The target is a DUF4440 domain-containing protein from Pseudomonas oryzihabitans.

Target sequence: MHPEQEIAQHIRELERQRYEAMVEGDCDTFRRLADPRLLYIHTNGLVDTLESYLEKLRSGYYVYHSIDHPIEHLEIDSLWAFVVGEMNCAMSVNGHAKTHHNRAAATWIHANGEWKLRSYQATPLK

Starting nanobody, numbered sequentially along the chain: QVQLVESGGGLVQPGRSLRLSCAASGYDISKKAMAWYRQAPGKQRELVASININGIINYADSVKGRFTISRDNGKNTVYLQMNSLKPEDTAVYYCNVPNRPYWGQGTQVTVSS

Here is the predicted structure of the unmutated complex.
Amino acid sequence: MHPEQEIAQHIRELERQRYEAMVEGDCDTFRRLADPRLLYIHTNGLVDTLESYLEKLRSGYYVYHSIDHPIEHLEIDSLWAFVVGEMNCAMSVNGHAKTHHNRAAATWIHANGEWKLRSYQATPLK
Amino acid sequence: QVQLVESGGGLVQPGRSLRLSCAASGYDISKKAMAWYRQAPGKQRELVASININGIINYADSVKGRFTISRDNGKNTVYLQMNSLKPEDTAVYYCNVPNRPYWGQGTQVTVSS
Repeated sequence: MHPEQEIAQHIRELERQRYEAMVEGDCDTFRRLADPRLLYIHTNGLVDTLESYLEKLRSGYYVYHSIDHPIEHLEIDSLWAFVVGEMNCAMSVNGHAKTHHNRAAATWIHANGEWKLRSYQATPLK
Repeated sequence: QVQLVESGGGLVQPGRSLRLSCAASGYDISKKAMAWYRQAPGKQRELVASININGIINYADSVKGRFTISRDNGKNTVYLQMNSLKPEDTAVYYCNVPNRPYWGQGTQVTVSS
């Protein structure tokens, strides 16, 4: 099988697993999928680190009820993958209901035989 | 094959209580988020309550203080305790595994004097 096709399939699966962990509140899985240096950039410009994001997920400050996340672009290299798509969700932030419709960009890096989420950024769609 | 079966609905007077159950088979709910939705005639399906794997619970504003979601992992079952029922709670109630196509067939709750 073509190596790029295998990597692409793997990245699509990691994206699915990462979003499912968010909906489940599964901090252990999210941590396993993420690089410790993760920067998670929210639509309001707030930046969470891996640890600050996980604390908000664990404590219920972020609660995701549903996430639709179609991939529109996927660029693959041997050392990185760049994913662009949508992130459409129903969630609560600090107990307040929110609905988002976003363009999402995620960068995965490959090191030591593993792919890890290195950065994430969301931009509101009108 | 995954099945979710809701039960416990019925016709009750305002101010009374009902307890809904959602029994799951073919799917282990112990490590999953679970949710209750409802749909009244002519309205969109709406989230009523959810519980995630960390035990974090969320309620729709219209039911806070009156409804309680819980689960019994030993019975693979999710519950919705509905107290102080009002006519506007009349709907078909569904349980669901969030972000999965697993829905029950629903149980009717009718609150009428």

All structures and effects on binding here are computed predictions, not measurements.

The first mutant is K32→L/P98→A. The binder's K32, in CDR1, rests against target E24, while P98, in CDR3, only grazes target V23 and H65. The pair is expected to lower affinity, so the starting sequence remains the working design. The mutant cannot be placed reliably on the target. Losing a positive charge beside a glutamate could be the cause, though either replacement may be responsible.

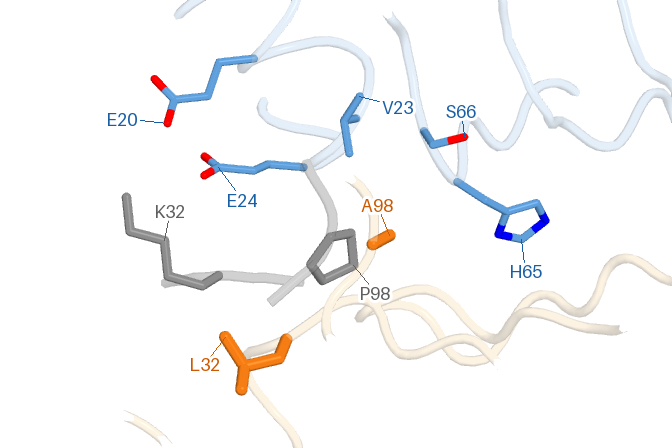
K32→L/P98→A near target E20, V23, E24 and H65, with old side chains in gray, new ones in orange and target residues in blue. Each close-up shows one of several predicted models, with close polar atoms joined by dashes; some don't hold up in repeat predictions, and the text doesn't count them.

I56→L alters a CDR2 residue that lies against target G60. The predicted binding outlook is negative. No dependable pose emerges. Leucine is just as hydrophobic but branches farther from the backbone, so shape may matter against a glycine, where the target offers only main chain.

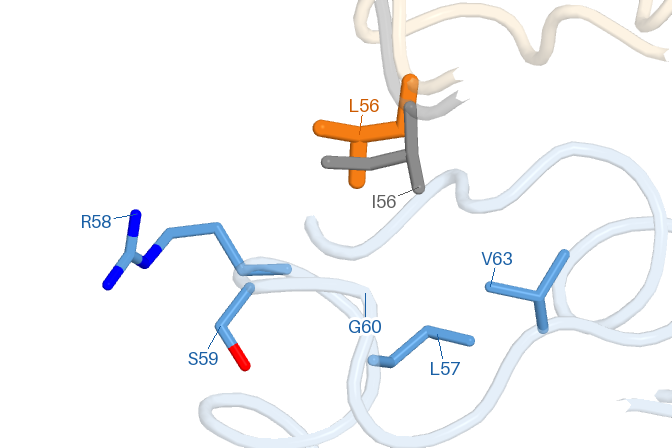
I56→L overlaid on the working design's pose, near target S59, G60 and V63.

In A33→T/N99→R, the CDR1 alanine touches target E24 and hydrogen-bonds to it through its own backbone. The CDR3 asparagine sits against target V23, S66 and I67 and hydrogen-bonds to the I67 backbone. Carrying both replacements, the nanobody is predicted to be a weaker binder than the working design. Its placement is uncertain. Both side chains grow, and either could crowd a close polar contact.

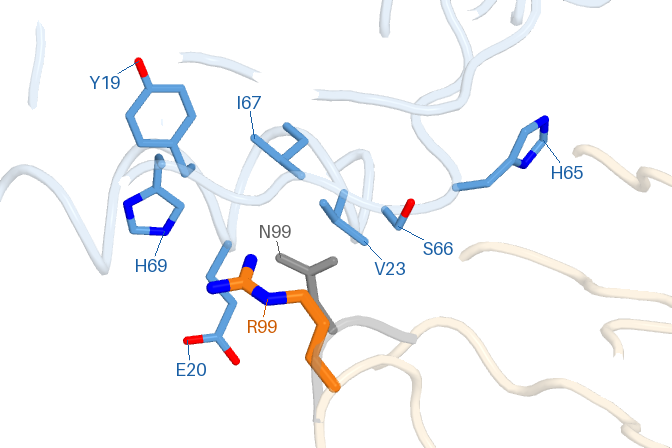
N99→R among target E20, V23, S66 and I67.

K32→N/P98→Q replaces the lysine on target E24 and the proline that skims target V23 and H65. This mutant is predicted to bind more loosely. There is no trustworthy pose to inspect. As in the first mutant, position 32 loses its charge beside an acidic residue, a plausible cost that neither pair isolates.

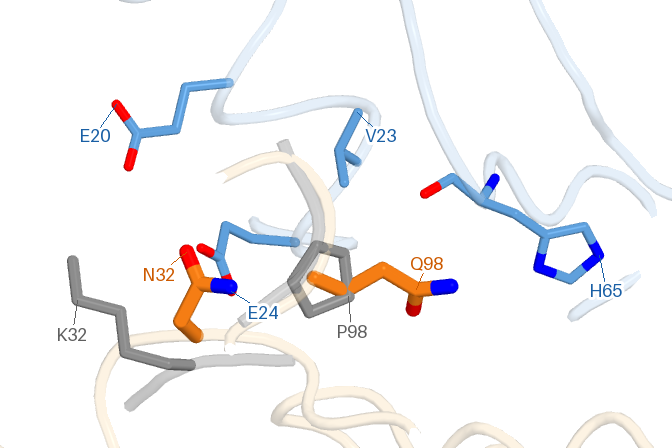
K32→N/P98→Q overlaid on the working design's pose, near target E20, V23, E24 and H65.

N99→F changes only the asparagine that reaches the backbone of target I67. It is expected to reduce affinity. The modelled complex is unreliable, but phenylalanine is bulky and has no side-chain hydrogen-bonding group. Both traits may suit this spot poorly, despite the hydrophobic target V23 nearby.

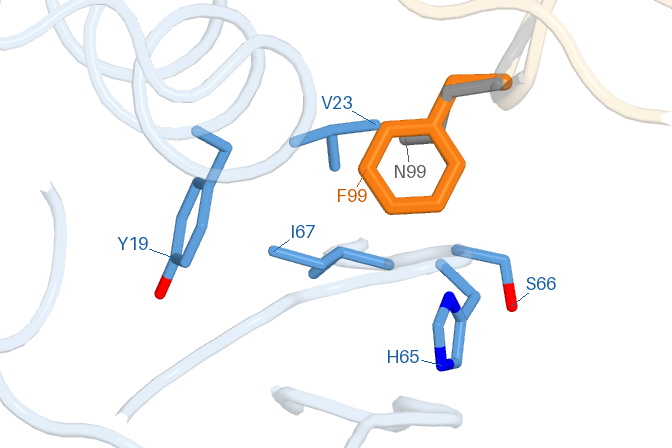
N99→F overlaid on the working design's pose, near target V23, S66 and I67.

N52→S/R100→P combines a CDR2 residue that brushes target V23, E24 and G25 with a CDR3 arginine that forms a salt bridge to target E20. The computed outlook for binding is unfavorable. The nanobody finds no convincing position. Proline cannot make that salt bridge and also constrains the loop, making it the more obvious suspect.

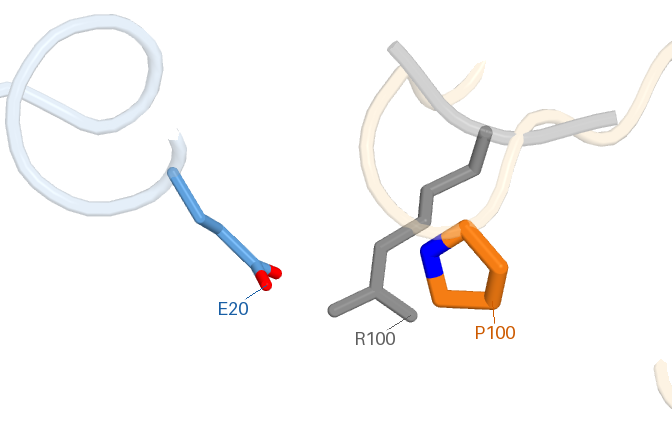
R100→P overlaid on the working design's pose, beside target E20.

K31→N/N99→K replaces a CDR1 lysine in faint contact with target E24, along with the asparagine on target V23, S66 and I67. With these replacements, the nanobody is modelled as the weaker binder. Its pose is unresolved. Lysine may be too long for position 99, and removing a positive charge from CDR1 could also contribute.

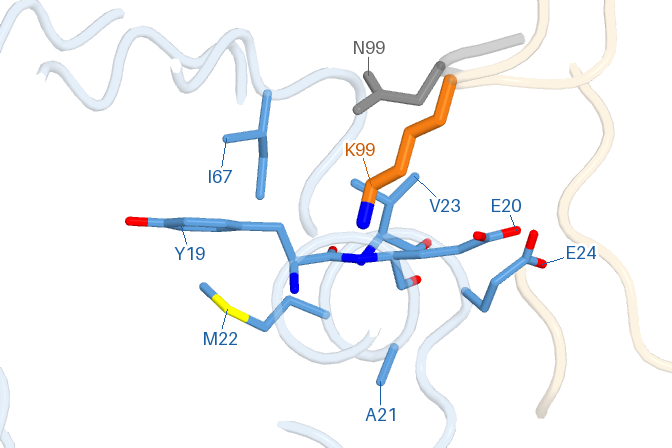
N99→K overlaid on the working design's pose, near target E20, V23, E24 and I67.

A33→L/N54→G involves the alanine against target E24 and a CDR2 asparagine that hydrogen-bonds to the backbone of target G25. The prediction is looser binding. No clear binding mode is found. Leucine may overfill the alanine's space, while glycine has no side chain to reach G25.

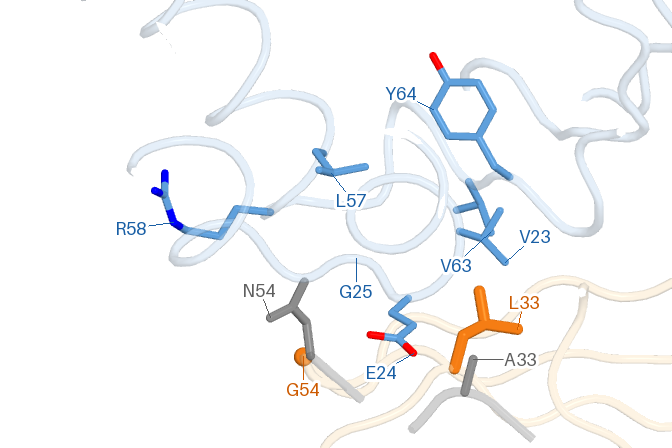
A33→L/N54→G near target V23, E24, G25 and R58.

N54→Q/R100→L changes the binder's hydrogen-bond partner for target G25 and its salt-bridge partner for target E20. Affinity is expected to fall. The docking is again uncertain. Glutamine keeps the amide but carries it one carbon farther out, and leucine has no charge, so both polar links may suffer.

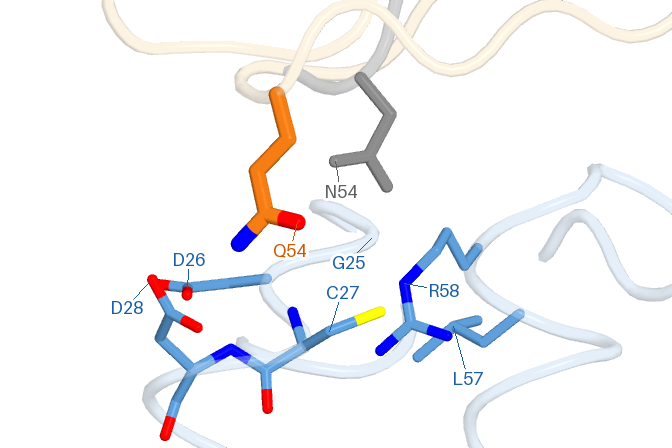
N54→Q near target G25, D26, C27 and R58.

N99→D swaps the amide facing the backbone of target I67 for a carboxylate of nearly the same shape. Its predicted binding outlook is negative. Without a credible pose, the contacts offer no explanation. Aspartate could be less comfortable near target E20 and E24, at least with the rest of the nanobody as it stands.

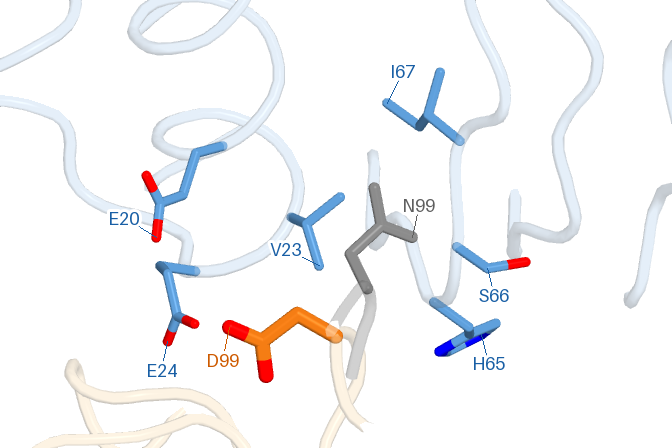
N99→D near target E20, V23, E24, S66 and I67.

I53→A/I56→L replaces two CDR2 isoleucines. I53 lies across target E24, G25 and D26, with a backbone-to-backbone hydrogen bond to E24, and I56 meets target G60. Carrying the pair, the nanobody is predicted to be a weaker binder than the working design. Its position on the target is in doubt. Alanine would cover less surface, but I56→L is already unfavorable alone, so the cost of I53→A is unknown.

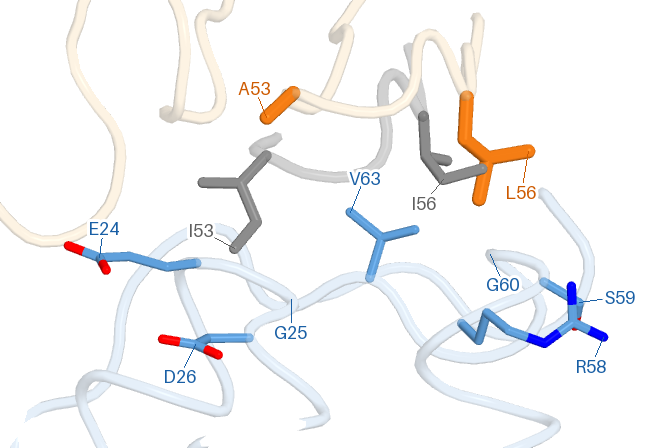
I53→A/I56→L near target E24, G25, D26 and G60.

N58→T changes a CDR2 residue that leans on target H65 and hydrogen-bonds to target S92. This mutant is predicted to bind far more tightly, and it becomes the working design. T58 keeps the H65 contact and gives up the hydrogen bond, so the contacts alone do not explain the gain. Threonine is branched close to the backbone and favors strand conformations, which may steady this part of the binder against the target's strand.

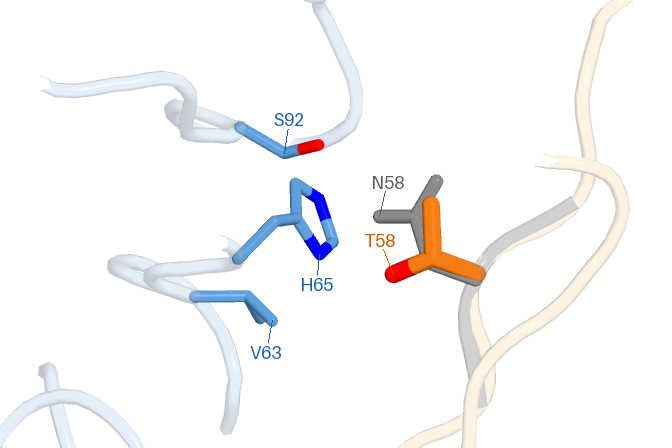
N58→T beside target V63, H65 and S92.

N99→E, made with T58 in place, replaces the asparagine that touches target V23 and S66 and bonds to the I67 backbone. It is expected to lower affinity and is set aside. E99 lies against target E20 and V23, having lost S66 and I67, and the binder's R100 now comes close to target R16. The longer side chain seems to miss the backbone contact while bringing like charges together.

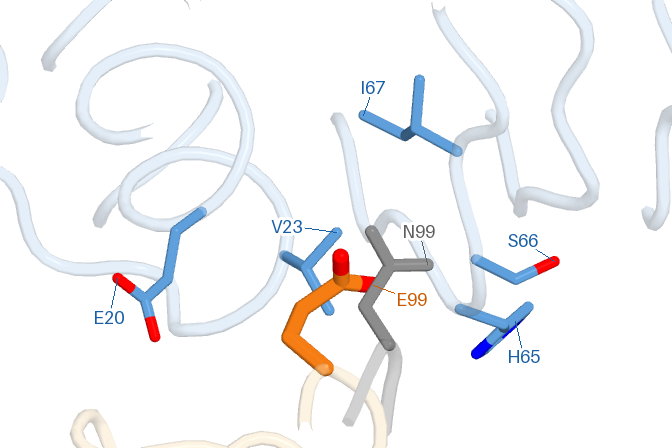
N99→E near target E20, V23, S66 and I67.

In I57→T/P98→Q, the CDR2 isoleucine has no consistent contact with the target, and the CDR3 proline only brushes target V23 and H65. The computed binding outlook is positive, and both replacements join the working design. Q98 settles against V23 and H65 and hydrogen-bonds to the H65 backbone. T57 still makes no steady contact, and the binder's N99 no longer packs against target I67, though their hydrogen bond remains.

Glutamine's reach and polar tip plausibly account for the gain, but an indirect effect of T57 cannot be excluded. P98→Q also appears in the earlier, unfavorable pairing with K32→N, so any benefit probably depends on the surrounding sequence.

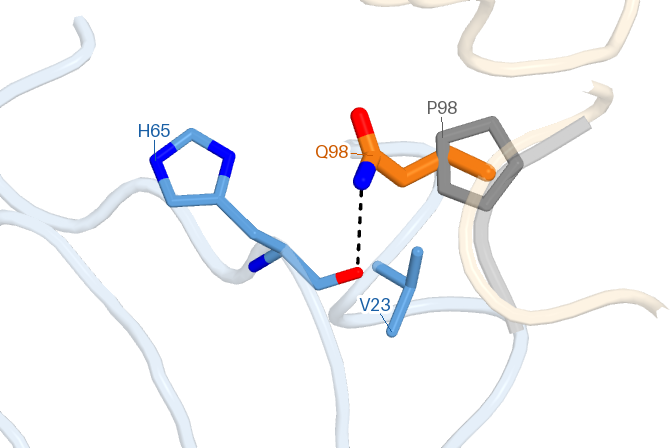
P98→Q beside target V23 and H65.

S50→K/N54→I alters a CDR2 serine at the fringe of target H65 and the asparagine bonded to the backbone of target G25. With both, the nanobody is expected to be a much weaker binder, and the working design stays as it is. No reliable pose survives. Isoleucine cannot supply the side-chain hydrogen bond, and lysine may be too large for the space near H65.

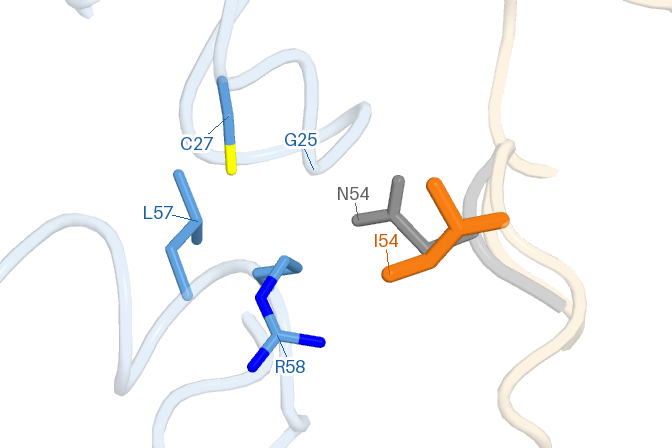
N54→I overlaid on the working design's pose, near target G25, C27, L57 and R58.

K31→R/N99→D replaces the lysine that grazes target E24 and the asparagine that touches target V23 and S66 and bonds to the I67 backbone. The mutant is predicted to bind more tightly, and both replacements are kept. R31 forms a salt bridge with target D26, while D99 retains the asparagine's contacts.

The new salt bridge is the likeliest source of the gain, although K31→R is not tested alone. N99→D by itself is unfavorable in the starting sequence, so aspartate may simply be tolerated once R31, T57, T58 and Q98 are present.

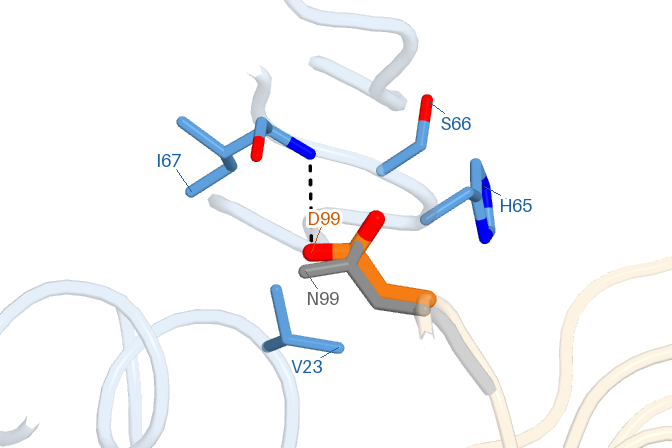
N99→D near target V23, H65, S66 and I67.

The best design overall carries K31→R/I57→T/N58→T/P98→Q/N99→D. It has a confidently modelled interface and is predicted to bind far better than the starting nanobody.

Final sequence: QVQLVESGGGLVQPGRSLRLSCAASGYDISRKAMAWYRQAPGKQRELVASININGITTYADSVKGRFTISRDNGKNTVYLQMNSLKPEDTAVYYCNVQDRPYWGQGTQVTVSS

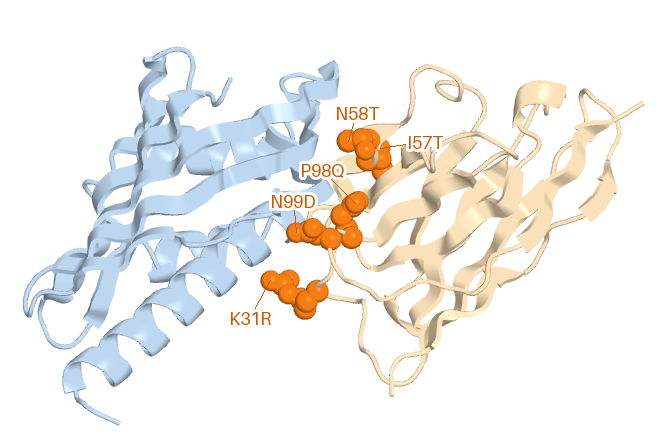
The whole final complex, with the target in pale blue, the binder in pale orange and the side chains that differ from the start as orange spheres.

The predictions favor a binder that meets the target's acidic patch with positive charge. In the final model, binder R31 pairs with target D26, K32 with target E20 and E24, and R100 with target E20. Every mutant that removes one of these charges fares worse, though each also carries a second replacement.

They also favor polar groups that reach the target's backbone: binder N54 for G25, Q98 for H65, and a short asparagine or, in the right setting, aspartate at 99 for I67. Around these, binder I53 covers target E24 to D26, I56 meets target S59 and G60, and framework L47 rests on target H65. Threonine at binder position 58, against target V63 and H65, gives the clearest predicted gain from a single replacement.

The predictions argue against long or bulky side chains at binder position 99 and against leucine at 56. Less certainly, because the evidence comes from paired replacements, they discourage enlarging the binder's A33 or S50 and giving up its N54.